Designing an antibody against a Muraenolepis orangiensis death domain protein

A lone cysteine sat among the glutamates, glutamines and nonpolar side chains of a mostly helical site on the target, a death domain-containing protein from Muraenolepis orangiensis. The binder was an antibody Fv, made of paired heavy-chain and light-chain variable domains. All structures and binding outcomes described here were computed, and none was measured.

Target sequence: MPNKFNVRRGQDLSEIQLLQVAETLGQEWEQAAIYLKLSITDLDNIKAERQASVSMQKLKMLVLWKKQRPPGEATAQHLLSSLEDLKDLSCEARQILEEMMKE

Starting antibody: VH: QVQLVQSGAEVKKPGESVKVSCKASGYTFTVGYLHWVRQAPGQGLEWMGWISPRSGRTQYNEKFKGRVTITADKSTSTAYMELSSLRSEDTAVYYCARFFGDYTYWGQGTTVTVSS VL: DIQMTQSPSSLSASVGDRVTITCKASQNIGKFVAWYQQKPGKAPKLLISSASDLQSGVPSRFSGSGSGTDFTLTISSLQPEDFATYFCQQLLDLPWTFGQGTKVEIK

Folding the sequences together gives this model.
């Protein structure tokens, strides 16, 4: 049971949570990388490493985003906020992040 | 509290089909995936597939392709797994499961017995 | 498919013993491994995620280690409630696959 006085703070997303988010992203995932402030070079390197697996490219993109942020600044709320202007973000991705935030 | 409540035990003959239900409560049914996993007697767990209840999109373990159909009814928060052309080796306990965040939630299991 | 090979398939131990169960993946799966405990007639219970992350409410006598292809679940001091079957699972790629299980029995 959540402790009311110990209000759930956003923890940084785990790699398992990032995998779950990555699974919900569609073709907009490259545009998402731009909104997440990854360089074009970063994106090119990810695609070159994982040519056979778009699913692993999406995961690697999110893991790289997390690695570039200070500890405590890679939460579900931070990810959703970074993508707030991406109008093509899948409804599934938005919903999974919102559900992760309710904790 | 997240709960997954499955339909009762089934006894079937080879060649028949079985449809197991899984009613979800305590979370937003359309968020995340619902998985089906089975366990034959004395054996390990075997992943069968998943469904996104929001979109109806599925993915199946190739071992079961052509025999397994997973569906979901958003209005009742219920997922279904149908396995056709049953064989004796399909005798198992069938679980629905939610894997979300760092948590897993399992139904109580449904025993399906296929006997000739 | 990624195969998960678990050993031993069974073991006998006494309360207080240190128990070690290993799981080997057929290819590099990083840390995308979970460990489950299962008691007869019950669904599996998640103990460890991401190879080593102990789940909330799981006693600290349970620990996990490993990365790549070789993974270990350790129970530092076996308790009566720990007699069960344990499974590893890889979560990197579909189909998700499980080890065949290790039954821990009372000696």
């Amino acid at each position: 049971m959540p402790n009311k006085f110990n209000v759930r703070r956003g923890q940084d997303l785990s790699e398992i949570q990032l995998l779950q988010v990555a699974e919900t992203l569609g073709q907009e995932w490259e545009q998402a990388a731009i909104y997440l402030k990854l360089s074009i070079t970063d994106l090119d390197n990810i695609k070159a490493e994982r040519q056979a697996s778009v699913s692993m490219q999406k995961l690697k993109m999110l893991v790289l985003w997390k690695k570039q942020r200070p500890p405590g600044e890679a939460t579900a709320q931070h990810l959703l906020s970074s993508l707030e202007d991406l109008k093509d973000l899948s409804c599934e991705a938005r919903q999974i992040l919102e559900e992760m935030m309710k904790e | 509290q997240v709960q997954l409540v499955q339909s009762g035990a089934e006894v079937k003959k080879p060649g028949e089909s079985v449809k197991v239900s899984c009613k979800a409560s305590g979370y937003t049914f359309t968020v995340g995936y619902l998985h089906w996993v089975r366990q034959a007697p004395g054996q390990g767990l075997e992943w069968m597939g998943w469904i996104s209840p929001r979109s109806g999109r599925t993915q199946y373990n190739e071992k079961f392709k052509g025999r397994v159909t997973i569906t979901a009814d958003k209005s009742t928060s219920t997922a279904y797994m149908e396995l056709s052309s049953l064989r004796s080796e399909d005798t198992a306990v069938y679980y629905c499961a939610r894997f979300f965040g760092d948590y897993t939630y399992w139904g109580q299991g449904t025993t399906v017995t296929v006997s000739s | 498919d990624i195969q998960m090979t678990q050993s031993p398939s069974s073991l006998s131990a006494s309360v207080g013993d240190r128990v070690t169960i290993t799981c080997k993946a057929s290819q590099n799966i990083g840390k995308f491994v979970a460990w489950y405990q299962q008691k007869p007639g019950k669904a599996p219970k998640l103990l460890i995620s991401s190879a080593s992350d102990l789940q909330s409410g799981v006693p600290s006598r349970f620990s996990g280690s490993g990365s790549g292809t070789d993974f270990t679940l350790t129970i530092s001091s076996l308790q009566p409630e720990d007699f069960a079957t344990y499974f590893c699972q890889q979560l990197l790629d579909l189909p998700w696959t499980f080890g065949q299980g290790t039954k821990v029995e009372i000696k």

Residues are numbered sequentially along each chain, not by an antibody convention. Each candidate was made from, and compared with, the best design so far, called the reference.

Candidate 1. Heavy-chain p.Phe100Tyr, in CDR-H3, was predicted to be severely damaging. The phenylalanine had rested against target Ile96, Glu99 and Met100, whereas the tyrosine variant could not be placed reliably. An added hydroxyl may have been a poor match for that largely nonpolar patch.

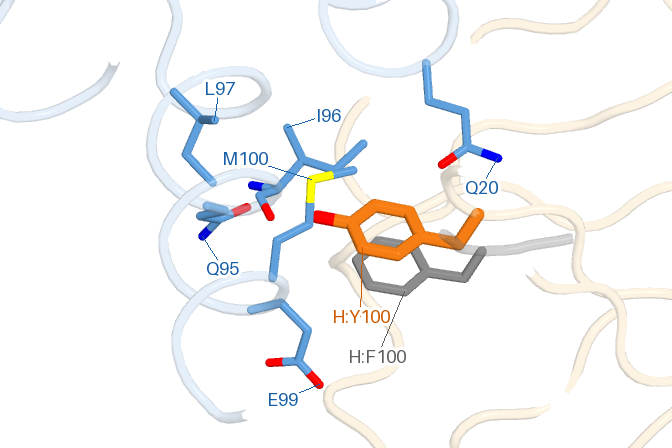
Heavy-chain p.Phe100Tyr overlaid on the reference pose, with the old side chain gray, the new one orange, and target residues including Ile96, Glu99 and Met100 blue. Each close-up shows one of several predicted models, with close polar atoms joined by dashes; some don't hold up in repeat predictions, and the text doesn't count them.

Candidate 2. Pairing heavy-chain p.Arg54His and p.Phe100Met was also predicted to be highly damaging. Arg54, in CDR-H2, had only grazed target Cys91, Glu92 and Gln95, while Phe100 had supplied close packing. Losing the aromatic ring was a plausible cause, but no dependable complex emerged, and neither substitution was tested alone.

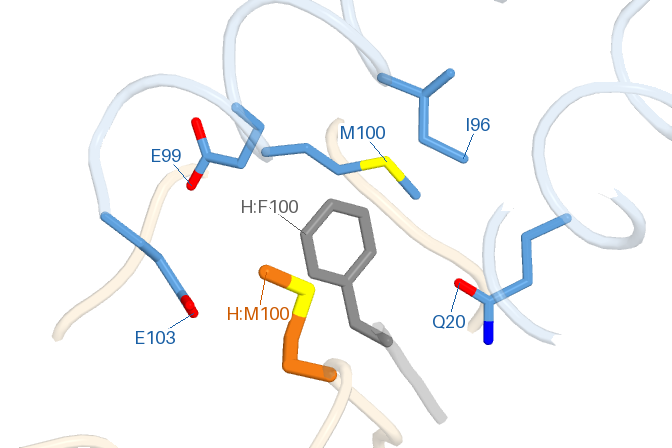
Heavy-chain p.Phe100Met overlaid on the reference pose near target Ile96, Glu99 and Met100.

Candidate 3. For heavy-chain p.Arg54Glu with p.Phe99Leu, the prediction was strongly damaging. Phe99, in CDR-H3, had made only glancing contact with target Gln20. A glutamate at position 54 might have been repelled by target Glu92, although the binding geometry was too uncertain to show this.

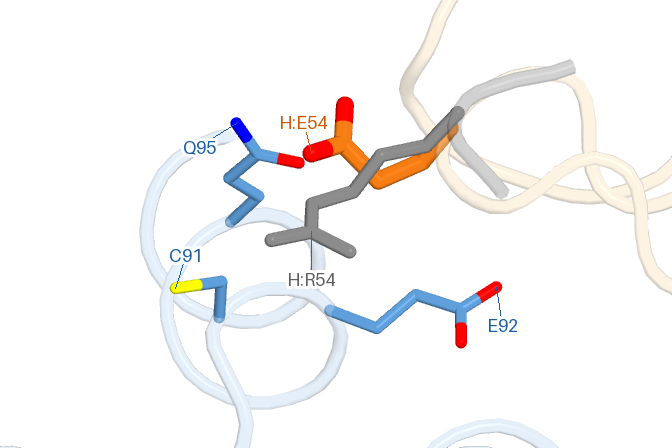
Heavy-chain p.Arg54Glu overlaid on the reference pose beside target Cys91, Glu92 and Gln95.

Candidate 4. Heavy-chain p.Arg54Gln and p.Tyr103Arg were together predicted to be highly advantageous, and both entered the reference. Where arginine had merely brushed the surface, Gln54 settled against target Cys91 and Glu92 and hydrogen-bonded to Gln95. Nearby, heavy-chain Ser52 gained packing against target Glu92, and heavy-chain Ser55 a hydrogen bond to it. In CDR-H3, Tyr103 had skimmed target Glu103, while Arg103 made no lasting contact; the same loop lost packing on target Met100 and a hydrogen bond to target Ser14. A snugger CDR-H2 could explain the gain, but the credit belonged to the pair.

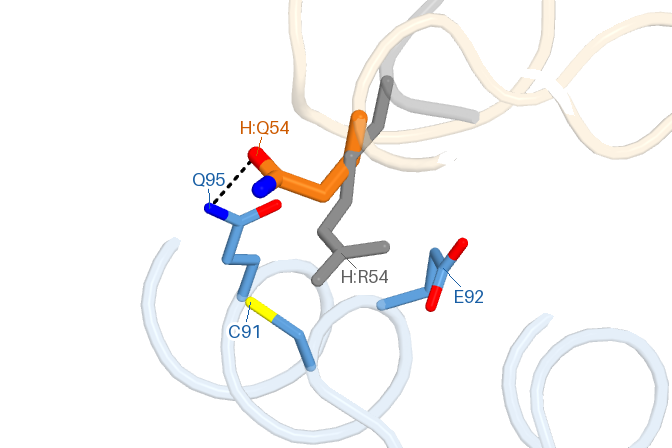
Heavy-chain p.Arg54Gln with target Cys91, Glu92 and Gln95.

Candidate 5. In CDR-L1, light-chain p.Phe32Leu was predicted to be severely damaging. Phenylalanine had covered target Glu15, Ile16, Leu19 and Leu59, but leucine reached only Glu15 and Ile16. Heavy-chain contacts shifted too, with both gains and losses. The broad ring was apparently needed to reach the target's leucines.

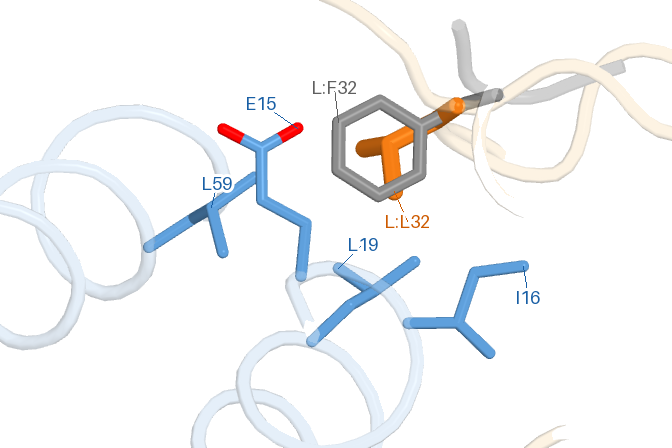
Light-chain p.Phe32Leu with target Glu15, Ile16, Leu19 and Leu59.

Candidate 6. Combining heavy-chain p.Val31Ile and p.Gly101Phe was predicted to be very damaging. In CDR-H1, Val31 had lain against target Gln95, Ile96 and Glu99, of which isoleucine retained only Glu99. In CDR-H3, Phe101 kept glycine's backbone hydrogen bond to target Gln20 and added packing on Met100 and Glu103. Heavy-chain Gln54 lost its contact with target Glu92, suggesting that extra bulk had disturbed the existing fit.

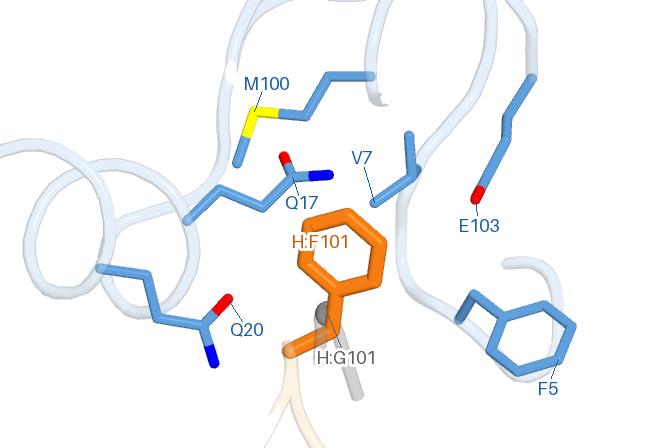
Heavy-chain p.Gly101Phe with target Gln17, Gln20, Met100 and Glu103.

Candidate 7. Heavy-chain p.Gln54Leu was predicted to be tolerated, with essentially no change, so the reference kept glutamine. Leucine preserved the packing on target Cys91 and Glu92 and replaced the hydrogen bond to Gln95 with simple contact. An uncharged side chain of suitable size seemed to matter more than that bond.

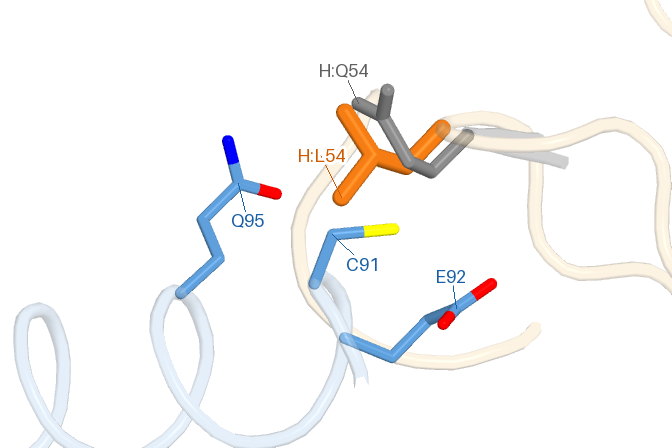
Heavy-chain p.Gln54Leu beside target Cys91, Glu92 and Gln95.

Candidate 8. Heavy-chain p.Thr30Gly with light-chain p.Phe32Gly was predicted to be severely damaging. Thr30, in CDR-H1, had scarcely met target Gln95, whereas Phe32 had covered the patch around target Leu19 and Leu59. The variant had no well-defined binding arrangement. Removal of the ring was the likelier cause, given candidate 5, though either glycine could also have loosened its loop.

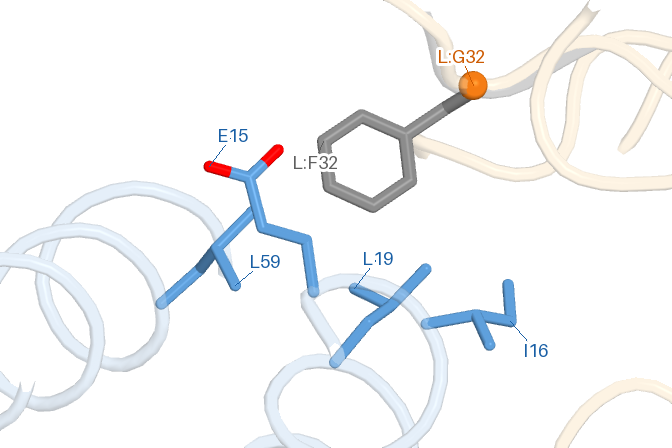
Light-chain p.Phe32Gly overlaid on the reference pose near target Glu15, Ile16, Leu19 and Leu59.

Candidate 9. On its own, heavy-chain p.Gly101Arg was predicted to be damaging. Arginine retained the backbone hydrogen bond to target Gln20 and added packing against Gln17, so the contacts did not explain the decline. Perhaps the loop depended on glycine's small size or backbone freedom.

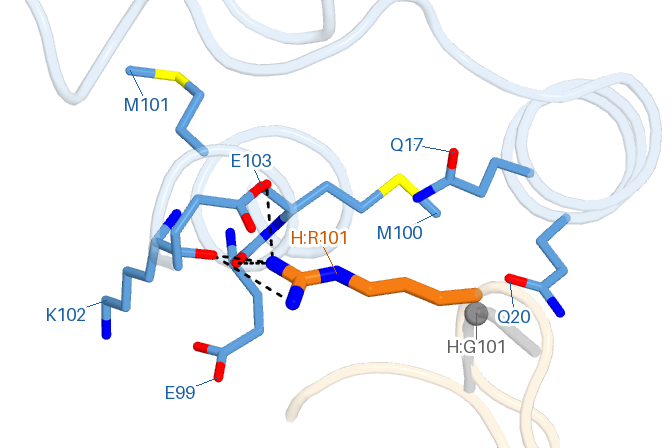
Heavy-chain p.Gly101Arg with target Gln17, Gln20, Met100 and Glu103.

Candidate 10. Heavy-chain p.Tyr33Phe plus light-chain p.Gly30Asn was predicted to be advantageous and became the reference. In CDR-H1, Phe33 gave up tyrosine's hydrogen bond to the backbone of target Glu23 but still lay against Glu23 and Thr24. In CDR-L1, Asn30 hydrogen-bonded to target Glu15, where glycine had made no persistent contact. Heavy-chain Phe100 also regained target Met100, and light-chain Asp93 formed a hydrogen bond to target Ser53. An amide donor suits a glutamate, but either substitution could have driven the gain.

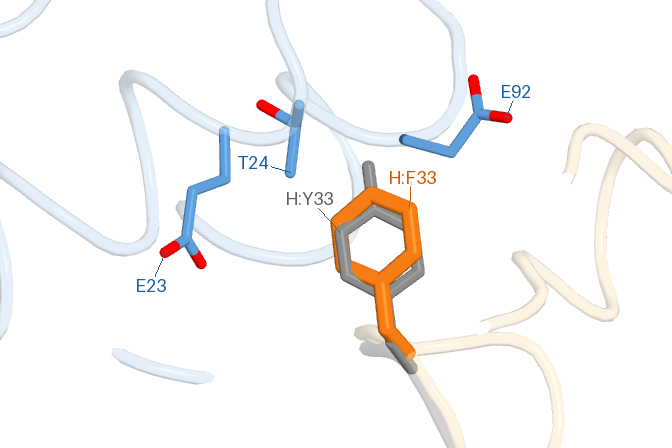
Heavy-chain p.Tyr33Phe with target Glu23, Thr24 and Glu92.

Candidate 11. Heavy-chain p.Ser52Leu and p.Phe99Tyr were predicted to be tolerated, making little difference, and were not kept. In CDR-H2, Leu52 lost serine's hydrogen bond to target Glu92 but packed against both Glu92 and Thr24, possibly an even trade. Tyr99, like phenylalanine before it, hardly reached target Gln20.

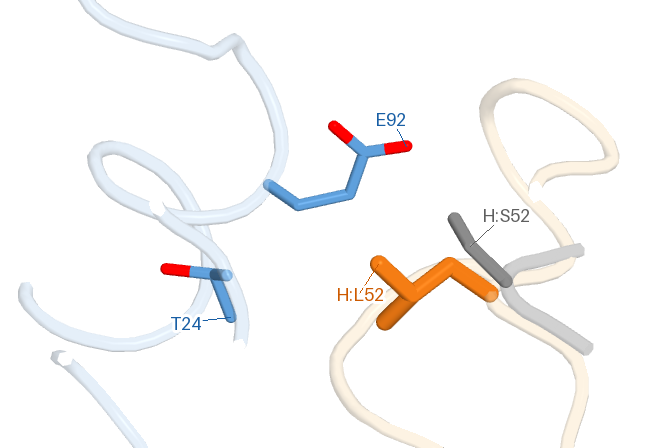
Heavy-chain p.Ser52Leu with target Thr24 and Glu92.

Candidate 12. The prediction for heavy-chain p.Gly101Leu was damaging. Leucine packed against target Ile96 and Met100, but the backbone hydrogen bond to Gln20 disappeared. Heavy-chain Val31, Phe33 and Gln54 each lost some packing, while new contacts included a salt bridge from heavy-chain Arg57 to target Glu92. Making room for a side chain appeared to have shifted the interface unfavorably.

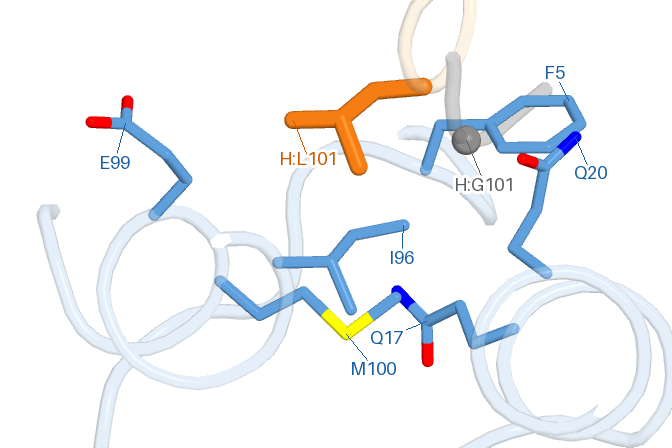
Heavy-chain p.Gly101Leu with target Gln20, Ile96 and Met100.

Candidate 13. Together, heavy-chain p.Arg57Lys and p.Arg103Asn were predicted to be damaging. Arg57, in CDR-H2, had hydrogen-bonded to the backbone of target Thr24, and the shorter lysine found no stable partner. Position 103 lacked a lasting contact both before and after. The lost bond, or reduced positive charge near an acidic target, might have been responsible.

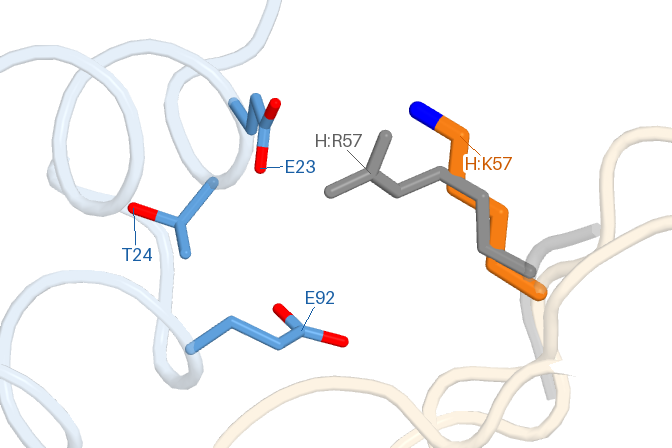
Heavy-chain p.Arg57Lys with target Glu23, Thr24 and Glu92.

Candidate 14. Heavy-chain p.Ser52Arg with p.Phe100Trp was predicted to be damaging. Arg52 replaced serine's hydrogen bond to target Glu92 with a salt bridge and also bonded to the backbone of target Glu23. Trp100 kept phenylalanine's partners and added packing and a hydrogen bond with target Glu103. Light-chain Asp93 lost touch with target Met56, but the otherwise richer contacts offered no clear explanation.

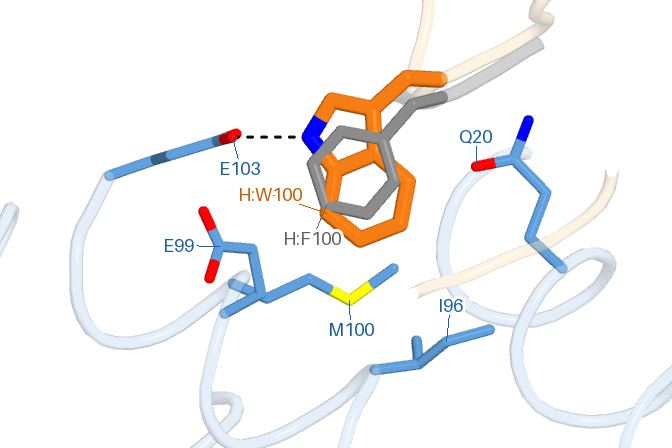
Heavy-chain p.Phe100Trp with target Ile96, Glu99, Met100 and Glu103.

Candidate 15. Introducing heavy-chain p.Thr28Asp and light-chain p.Leu92Glu was predicted to be strongly damaging. In CDR-H1, Asp28 lost threonine's faint contact with target Glu99. In CDR-L3, the new glutamate still lay against target Met56, although a carboxylate suits methionine less well than leucine does. Light-chain Asn30 also lost its bond to target Glu15. The acidic site probably disfavored the added negative charge.

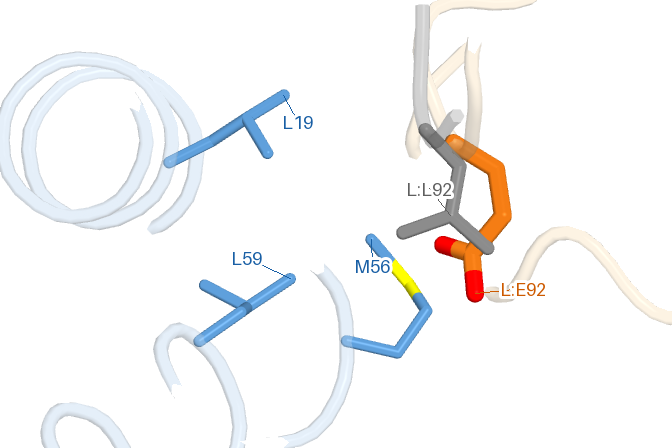
Light-chain p.Leu92Glu with target Leu19, Met56 and Leu59.

Candidate 16. Heavy-chain p.Phe100Leu was predicted to be highly damaging. Phenylalanine's packing on target Ile96, Glu99 and Met100 dwindled to marginal contact with Gln20 and Ile96, and light-chain Asn30 let go of target Glu15. Nonpolar character alone seemed insufficient without the ring's reach and flat face.

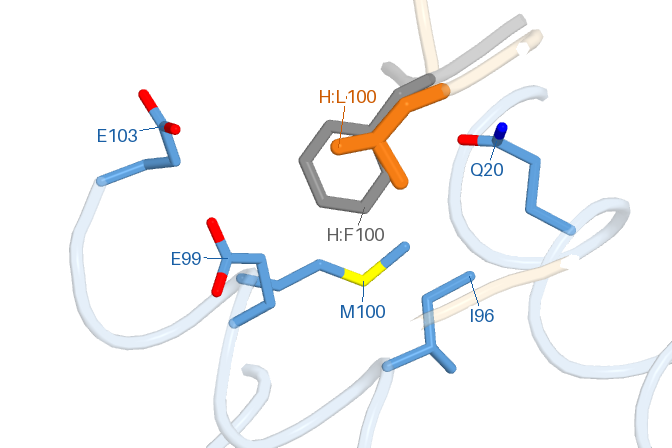
Heavy-chain p.Phe100Leu with target Gln20, Ile96, Glu99 and Met100.

Candidate 17. Light-chain p.Trp96Lys, in CDR-L3, was predicted to be advantageous and was carried into the reference. Tryptophan had only brushed target Glu23, whereas lysine formed a salt bridge with it. Heavy-chain Thr30 also gained a hydrogen bond to target Gln95. A flexible, positively charged side chain apparently served this glutamate better than a bulky ring.

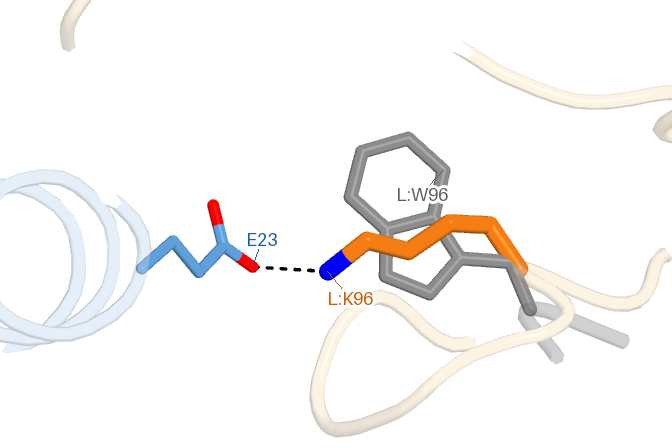
Light-chain p.Trp96Lys with target Glu23.

Candidate 18. Heavy-chain p.Phe33Trp and p.Gly101Phe were jointly predicted to be damaging. Trp33 held on to target Glu23 but lost Thr24. Phe101 kept the backbone bond to target Gln20 and added packing on Gln17, Met100 and Glu103, while heavy-chain Phe100 lost target Met100 and heavy-chain Thr30 lost its bond to target Gln95. The larger residues may have displaced useful contacts in making their own.

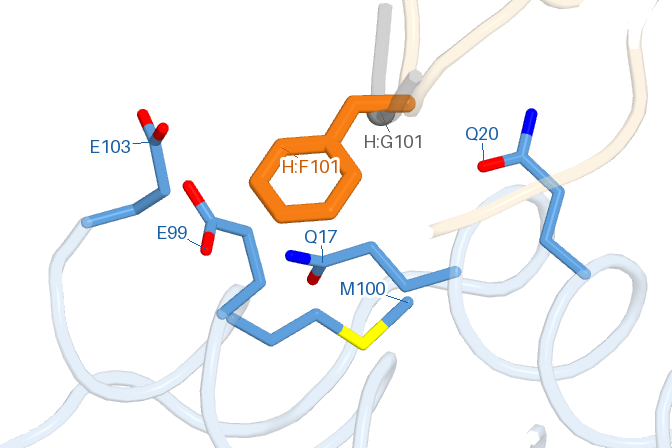
Heavy-chain p.Gly101Phe with target Gln17, Gln20, Glu99, Met100 and Glu103.

Candidate 17 was the best design overall, with a confidently modelled interface and predicted binding far better than that of the starting antibody. It carried heavy-chain p.Tyr33Phe, p.Arg54Gln and p.Tyr103Arg, along with light-chain p.Gly30Asn and p.Trp96Lys.

Final antibody: VH: QVQLVQSGAEVKKPGESVKVSCKASGYTFTVGFLHWVRQAPGQGLEWMGWISPQSGRTQYNEKFKGRVTITADKSTSTAYMELSSLRSEDTAVYYCARFFGDRTYWGQGTTVTVSS VL: DIQMTQSPSSLSASVGDRVTITCKASQNINKFVAWYQQKPGKAPKLLISSASDLQSGVPSRFSGSGSGTDFTLTISSLQPEDFATYFCQQLLDLPKTFGQGTKVEIK

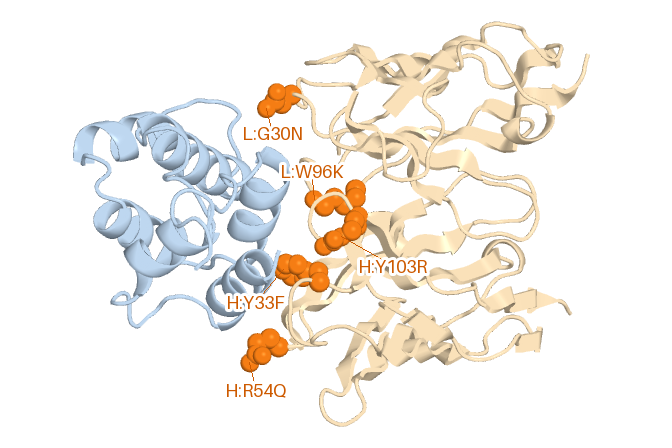
The whole final complex, with the target pale blue, the antibody pale orange and the side chains that differ from the start shown as orange spheres.

The predictions favored phenylalanine on the target's nonpolar patches: heavy-chain Phe100 against target Ile96 and Met100, and light-chain Phe32 against target Ile16, Leu19 and Leu59. Leucine was a poor replacement at either position, as was tyrosine at heavy-chain position 100. Heavy-chain Val31 and Phe33 and light-chain Leu92 supplied further packing, and heavy-chain position 101 fared best as glycine, meeting target Gln20 through its backbone.

Around those patches, the predictions favored positive charge or hydrogen-bond donors facing the glutamates. The clearest case was light-chain Lys96 with target Glu23. Light-chain Asn30 bonded to target Glu15, heavy-chain Ser52 and Ser55 to target Glu92, and heavy-chain Arg57 to the target backbone, although their individual contributions were not isolated. Beside target Cys91, heavy-chain position 54 did about equally well with glutamine or leucine, both uncharged and medium-sized.

The changes to avoid, on these predictions, were shrinking the anchoring rings, giving heavy-chain position 101 a large side chain and, judging only from paired substitutions, adding acidic residues near this already acidic surface. Extra contacts from bulkier side chains were no guarantee of better predicted binding.